Side-chain replacements in a nanobody against glycine cleavage system H protein

The target was glycine cleavage system H protein, and the binder was a nanobody, a single antibody domain with three recognition loops, CDR1 to CDR3. Every structure and binding outcome here was computed, and nothing was measured.

Target sequence: MTKVEDYDMPEELYYHQEHMWAKVEGDKVKVGLSDFSQKLAGEISYIEMPEEGGQVNQDKVVGRYETGKWLGKIYAPVSGEVISINEDAEDDPTLINKDPYGEGWIFEMKMSDSAELANLMKGEKAVEWLKGEIAKHAKEKK

Starting nanobody: QVQLVESGGGLVQPGRSLRLSCAASGYTYRIRRMAWYRQAPGKQRELVASISKSGYAKYADSVKGRFTISRDNGKNTVYLQMNSLKPEDTAVYYCNVIFTDYWGQGTQVTVSS

Here is the predicted structure of the unmutated complex.
Amino acid sequence: MTKVEDYDMPEELYYHQEHMWAKVEGDKVKVGLSDFSQKLAGEISYIEMPEEGGQVNQDKVVGRYETGKWLGKIYAPVSGEVISINEDAEDDPTLINKDPYGEGWIFEMKMSDSAELANLMKGEKAVEWLKGEIAKHAKEKK
Amino acid sequence: QVQLVESGGGLVQPGRSLRLSCAASGYTYRIRRMAWYRQAPGKQRELVASISKSGYAKYADSVKGRFTISRDNGKNTVYLQMNSLKPEDTAVYYCNVIFTDYWGQGTQVTVSS
Repeated sequence: MTKVEDYDMPEELYYHQEHMWAKVEGDKVKVGLSDFSQKLAGEISYIEMPEEGGQVNQDKVVGRYETGKWLGKIYAPVSGEVISINEDAEDDPTLINKDPYGEGWIFEMKMSDSAELANLMKGEKAVEWLKGEIAKHAKEKK
Repeated sequence: QVQLVESGGGLVQPGRSLRLSCAASGYTYRIRRMAWYRQAPGKQRELVASISKSGYAKYADSVKGRFTISRDNGKNTVYLQMNSLKPEDTAVYYCNVIFTDYWGQGTQVTVSS
């Protein structure tokens, strides 16, 4: 598992600019929050997941989550149909904090346009992007 | 588009029990996690308990062990069983669908000698 500074960043995943990860297996995509995102957000109290069977579009907000003072957004990394949600994480969203790339997945979807993967980041490009995000966040913090 | 109606409040003595109900109507298809909040005079509204669609419950520390939240998805109704009531539980109790602005009008619970 690749680390970028203090954050885990698995090499096999695609990453969306709003810090969602996407695991692509054929035409199916499993989606969650990155380690960077969940560490910044803190302990998640409640989550609103997208509707099973619903249509989602790349870059659009499809859900929300709440921590102490933070109301976060869940974005669709690609367009398609939501085929399942992680009801265990809906029940106890701290699974997202504890295991963001495993049991903390949020939803699975069927991708309608695989060409949209070109708009996501992976490998060295994702690593360089995250380094920039970490630096940017450090400046915004103070 | 969703209407929530609370019932079951009243005046009771300390140590007694009440059961609140919250009936949802309208476009109930999207209802997932439901909650009970309460607001005492001069205080902020606070979360008391919540329950997921699958029945996973969470409780505020102040009510844990005394209150039980439950739901009947077939009736679109959420319940709050309140045992061992204390004067500190006196408040207006509100039903809410988490992550929405759907609220009931509230039901008064008063616990006093």

Residues are numbered sequentially along each chain, without an antibody numbering scheme.

The starting design sat across two neighbouring patches of the target. On a patch of strands, the nanobody's Arg33, Leu47, Ser50, Lys58, Ile98 and Phe99 gathered around target Tyr46. On an acidic, partly helical patch, its Arg32 formed a salt bridge with target Glu90, while its Arg33, Ser52, Ser54 and Tyr56 met target Asp91. Each step made replacements in the nanobody, starting from the best design so far, called the reference.

Step 1. Phe99 in CDR3 had packed against target Tyr46, Ile47, Glu48, Arg64, Tyr65, Glu66 and Leu71, with a backbone hydrogen bond to target Arg64. Changing Phe99 to Asn gave a much worse predicted binder, with no reliable placement on the target. A small polar amide probably could not fill the space occupied by a broad, nonpolar ring.

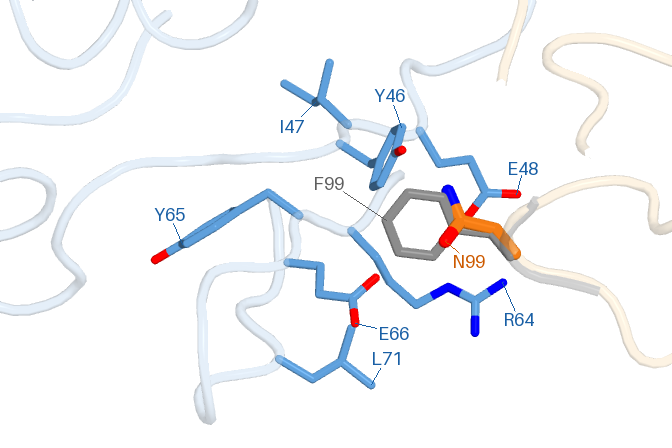
Phe99 to Asn is overlaid on the earlier pose near target Tyr46, Arg64 and Leu71, with the old side chain gray, the new one orange and target residues blue. Here and below, any dashes link polar atoms that lie close in one sampled model; only those that persist from model to model count as bonds in the text.

Step 2. The replacement Phe99 to Tyr kept an aromatic ring at the same site on the target's strands. Next to the reference, this variant was predicted to bind far worse, and its position was uncertain. Tyrosine adds only a hydroxyl, so the site may have lacked either room or a hydrogen-bonding partner for it.

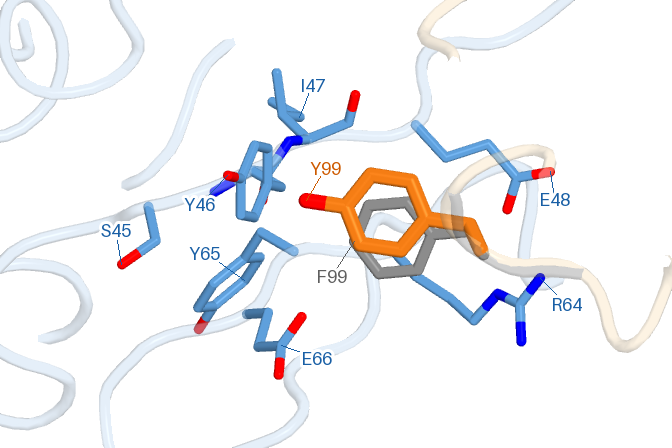
Phe99 to Tyr is laid onto the earlier pose beside target Tyr46, Glu48, Arg64 and Glu66.

Step 3. Tyr56 to Ile in CDR2 came with Ile98 to Leu in CDR3. The tyrosine had rested on target Asp91 and Asp92, and the isoleucine on target Tyr46. The pair was predicted to be a much poorer binder than the reference, and no dependable complex emerged. Both replacements altered the shape of a packing side chain, but their effects could not be separated.

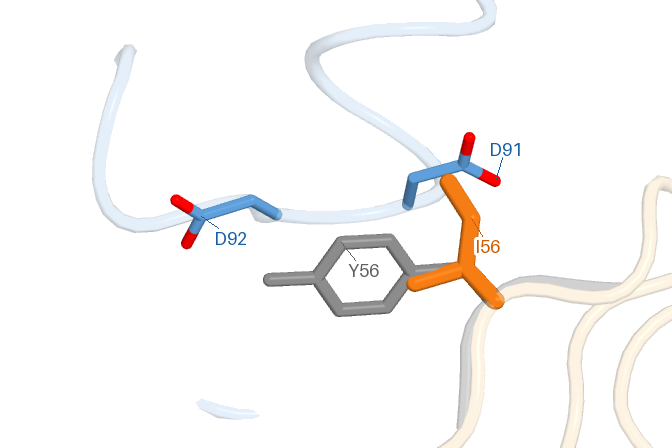
Tyr56 to Ile is superimposed on the earlier pose next to target Asp91 and Asp92.

Step 4. Ser54 to Tyr in CDR2 was combined with Ile98 to Met. The serine had hydrogen-bonded to target Asp91, while the isoleucine lay against target Tyr46. The result was a far worse binder in the prediction, without a settled pose. A bulky ring could have disrupted the serine's short-range hydrogen bond, although this step alone could not assign blame.

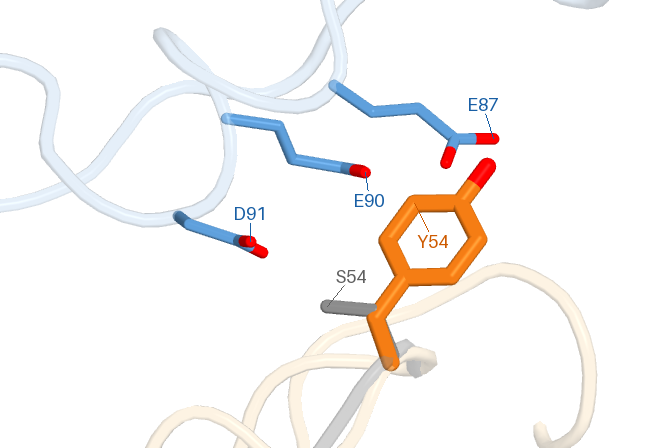
Ser54 to Tyr is placed on the earlier pose near target Glu87, Glu90 and Asp91.

Step 5. Arg33 to Thr shortened a CDR1 residue that had packed on target Tyr46 and hydrogen-bonded to the backbone of target Asp91. This variant was predicted to bind better than the reference and took its place. Thr33 still touched the target's tyrosine but lost the hydrogen bond. The contacts did not explain the gain, though a compact side chain may have let the surfaces settle together more easily.

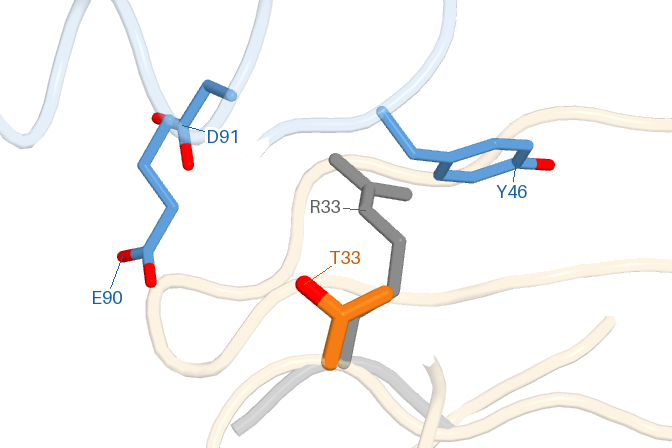
Arg33 to Thr is shown with target Tyr46, Glu90 and Asp91.

Step 6. Ser54 to Asn exchanged the hydroxyl bonded to target Asp91 for an amide. The prediction made this a much poorer binder than the reference, with no trustworthy pose. Asparagine can also donate hydrogen bonds, but it is larger and presents them differently. Together with step 4, this suggested that the position needed serine's small size and particular geometry.

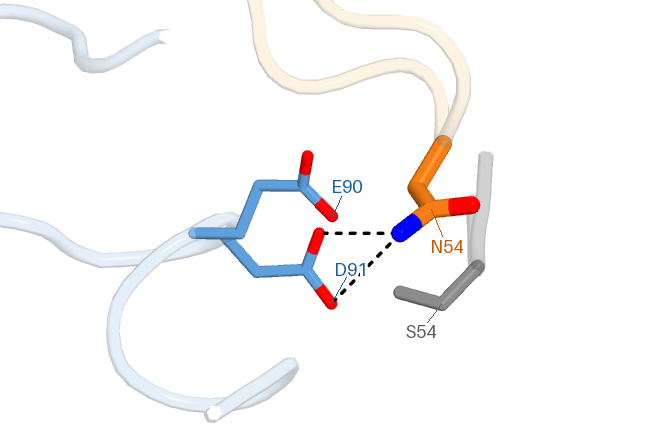
Ser54 to Asn is shown beside target Glu90 and Asp91.

Step 7. Arg32 to Lys in CDR1 accompanied Ser52 to Gly in CDR2. In the reference, the arginine formed salt bridges with target Glu87 and Glu90, and the serine touched and hydrogen-bonded to target Asp91. Predicted binding fell steeply, and the nanobody found no clear position. Lysine keeps the charge but bridges carboxylates less readily than arginine's broad guanidinium group, and glycine has no hydroxyl. Either loss could have been responsible.

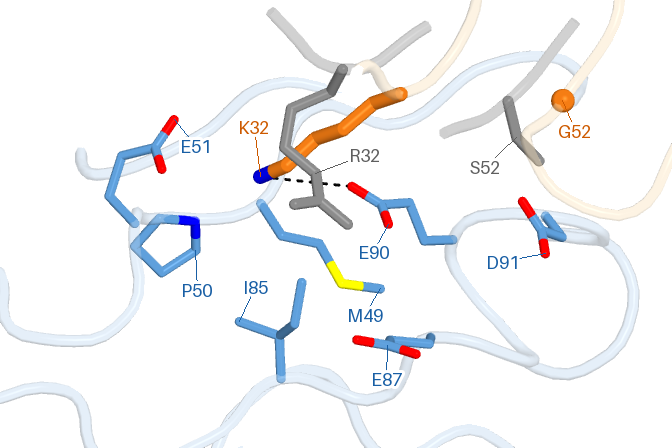
Arg32 to Lys and Ser52 to Gly are shown near target Glu51, Glu87, Glu90 and Asp91.

Step 8. Arg30 to Tyr in CDR1 was paired with Lys58 to Phe in CDR2. The arginine had formed a salt bridge with target Glu51, in a loop, while the lysine had packed on target Tyr46 and hydrogen-bonded to the backbone of target Ser45. Against the reference, the variant was expected to bind far worse, and it could not be placed reliably. Neither ring carries a positive charge, and phenylalanine's offers no hydrogen-bond donor, so both polar links were probably compromised.

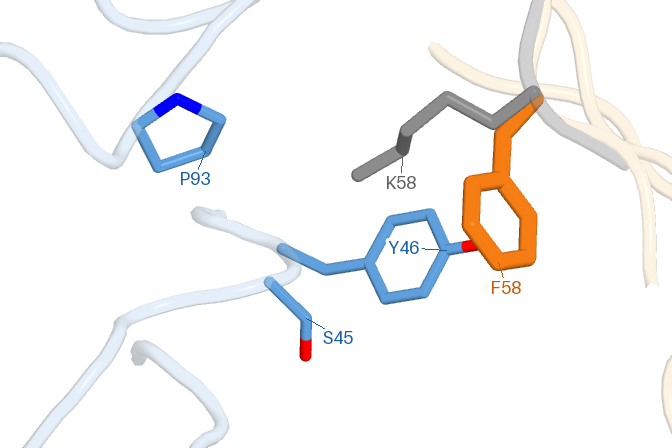
Lys58 to Phe is overlaid on the earlier pose near target Ser45, Tyr46 and Pro93.

Step 9. Ser52 to Thr and Ala57 to Pro both lay in CDR2. The serine had packed against and hydrogen-bonded to target Asp91, whereas the alanine had no consistent contact. The pair was predicted to be a better binder and became the reference. Thr52 preserved both interactions, and Pro57 likewise made no lasting contact. Threonine's branching or proline's rigid backbone may have steadied the loop, but neither was tested alone.

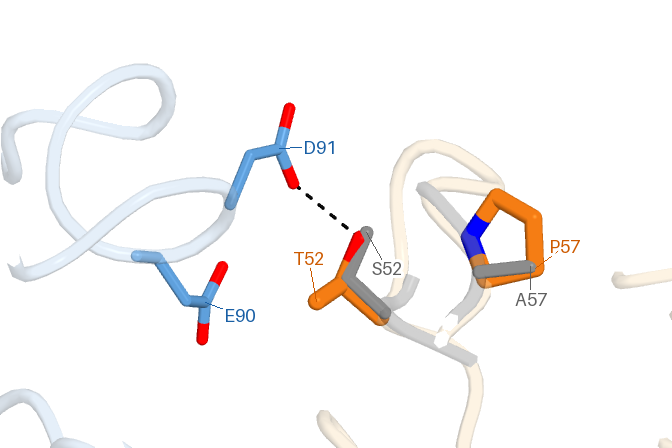
Ser52 to Thr and Ala57 to Pro are shown with target Glu90 and Asp91.

Step 10. Ser54 to Asn was tried again, now with Tyr56 to Asp. Both old residues had met target Asp91, the serine through a hydrogen bond and the tyrosine through packing. This gave a much worse predicted binder with an unresolved pose. Asn54 had already fared badly alone, so any extra harm from placing Asp56 beside a like charge was unclear.

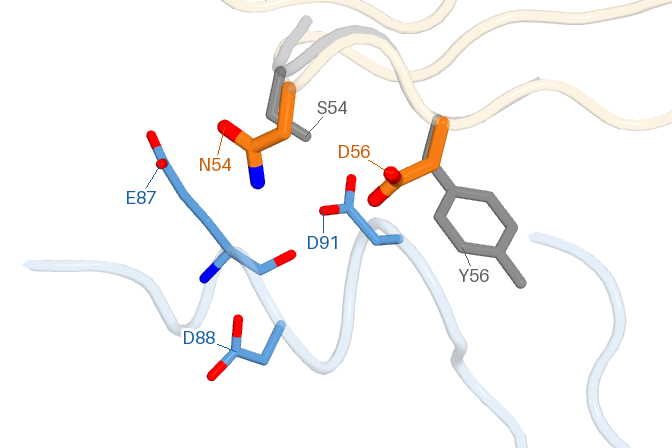
Ser54 to Asn and Tyr56 to Asp are laid onto the earlier pose near target Glu87, Asp88 and Asp91.

Step 11. Tyr56 to Glu was the sole replacement, exchanging the ring that rested on target Asp91. Compared with the reference, the variant was predicted to bind far worse and lacked a convincing pose. Repulsion was the likely cause, since a neutral packing surface had become a carboxylate facing an acidic patch.

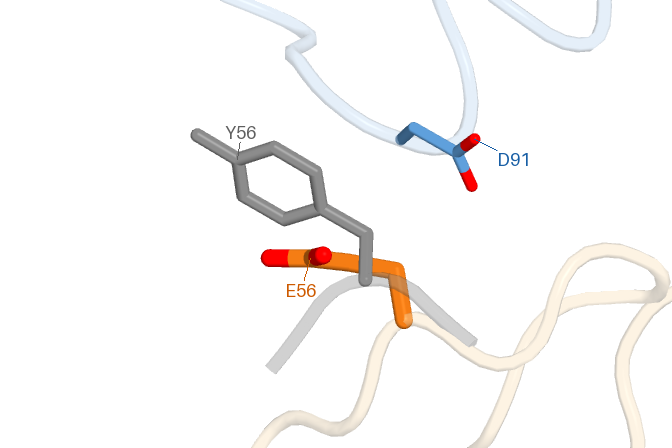
Tyr56 to Glu is shown beside target Asp91.

Step 12. Thr52 to Val came with Lys58 to Glu. The threonine had touched and hydrogen-bonded to target Asp91, and the lysine had engaged target Tyr46 and the backbone of target Ser45. The prediction was for a much poorer binder than the reference, with no stable placement. Valine has threonine's shape without its hydroxyl, and glutamate turns a positive donor into a negative acceptor. Either could have broken a useful hydrogen bond.

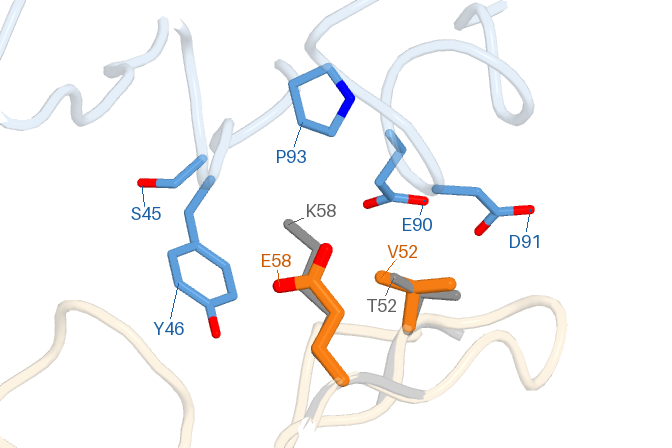
Thr52 to Val and Lys58 to Glu are superimposed on the earlier pose near target Ser45, Tyr46 and Asp91.

Step 13. Arg30 to Gly removed the side chain that formed a salt bridge with target Glu51. This produced a worse predicted binder, though the complex still formed. Gly30 only grazed the target's glutamate, and target Tyr46 lost its packing with the nanobody's Thr33 and its hydrogen bond with the nanobody's Ser50. The salt bridge probably helped hold the wider interface in position.

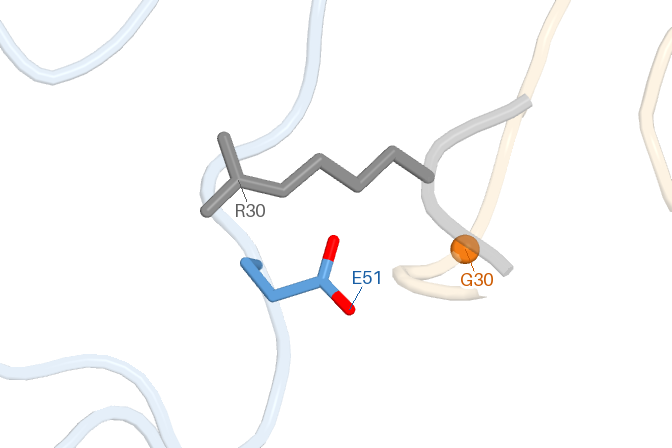
Arg30 to Gly is shown next to target Glu51.

Step 14. Tyr29 to Ser in CDR1 was combined with Ile98 to Met. The tyrosine had only brushed target Glu51, and the isoleucine had packed on target Tyr46. The variant was predicted to bind better than the reference and replaced it. Ser29 made no regular contact, Met98 kept the packing, and the nanobody's Arg30 now also packed against target Glu51. Its Thr33 and Ser50 lost contact with target Tyr46, so those contacts appeared dispensable. Serine may have made room for the arginine, or flexible methionine may have fitted better. Tolerance of Met98 here also pointed to Tyr54 as the likelier problem in step 4.

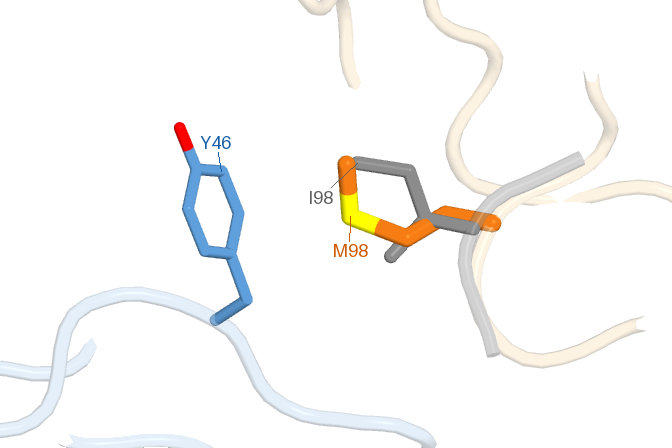
Ile98 to Met is shown against target Tyr46.

Step 15. Tyr56 to Ile, this time alone, again exchanged the ring lying on target Asp91. It was predicted to be about on par with the reference, which was retained. Ile56 packed on the same target residue, suggesting that an uncharged packing surface mattered more than aromaticity. The outcome of step 3 may therefore have reflected Leu98 or the different surrounding sequence.

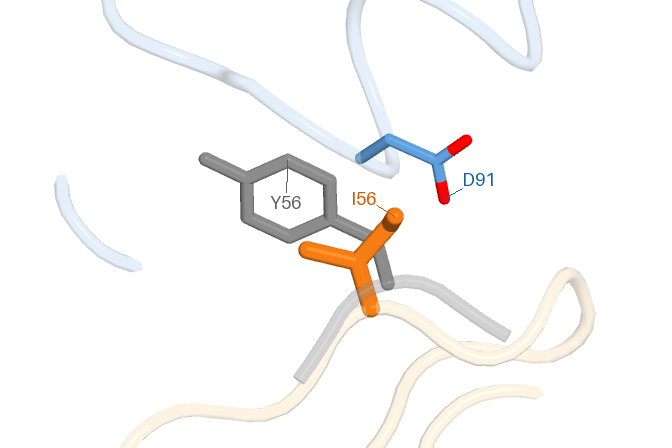
Tyr56 to Ile is shown beside target Asp91.

The best design overall was the one from step 14. It carried Tyr29 to Ser, Arg33 to Thr, Ser52 to Thr, Ala57 to Pro and Ile98 to Met. It was predicted to bind far better than the starting nanobody, and its interface was modelled with confidence.

Final nanobody: QVQLVESGGGLVQPGRSLRLSCAASGYTSRIRTMAWYRQAPGKQRELVASITKSGYPKYADSVKGRFTISRDNGKNTVYLQMNSLKPEDTAVYYCNVMFTDYWGQGTQVTVSS

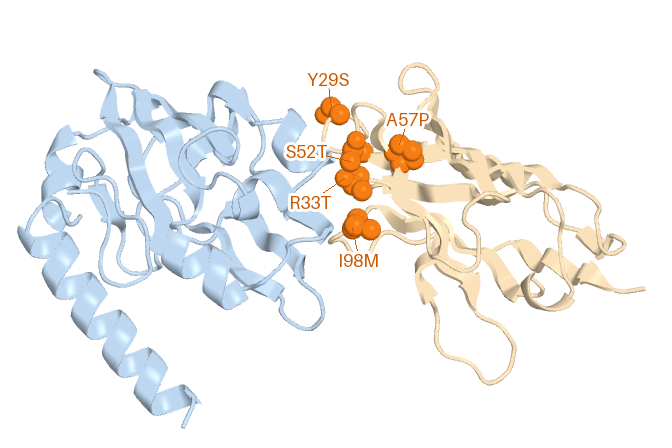
The final complex shows the target in pale blue and the nanobody in pale orange, with side chains that differ from the start as orange spheres.

On the target's strands, the predictions favored nonpolar packing. The nanobody's Phe99 covered the site around target Tyr46, Arg64 and Leu71, where neither asparagine nor tyrosine could substitute. Its Leu47, Met98 and Lys58 also lay against target Tyr46, with the lysine bonding to the backbone of target Ser45. At nanobody position 33, compact threonine was preferred to arginine.

On the acidic surface, the predictions favored positive charges and small hydrogen-bond donors. The nanobody's Arg30 paired with target Glu51, and its Arg32 paired with target Glu87 and Glu90 while packing on target Ile85. Target Asp91 was best served by hydroxyls from the nanobody's Thr52 and Ser54, with tyrosine or isoleucine alongside at position 56. The changes to avoid were enlarging Ser54, putting an acid at position 56 and removing Arg30. Losing Arg32, Lys58 or the hydroxyl at position 52 also looked unfavorable, although those replacements were only tested in pairs.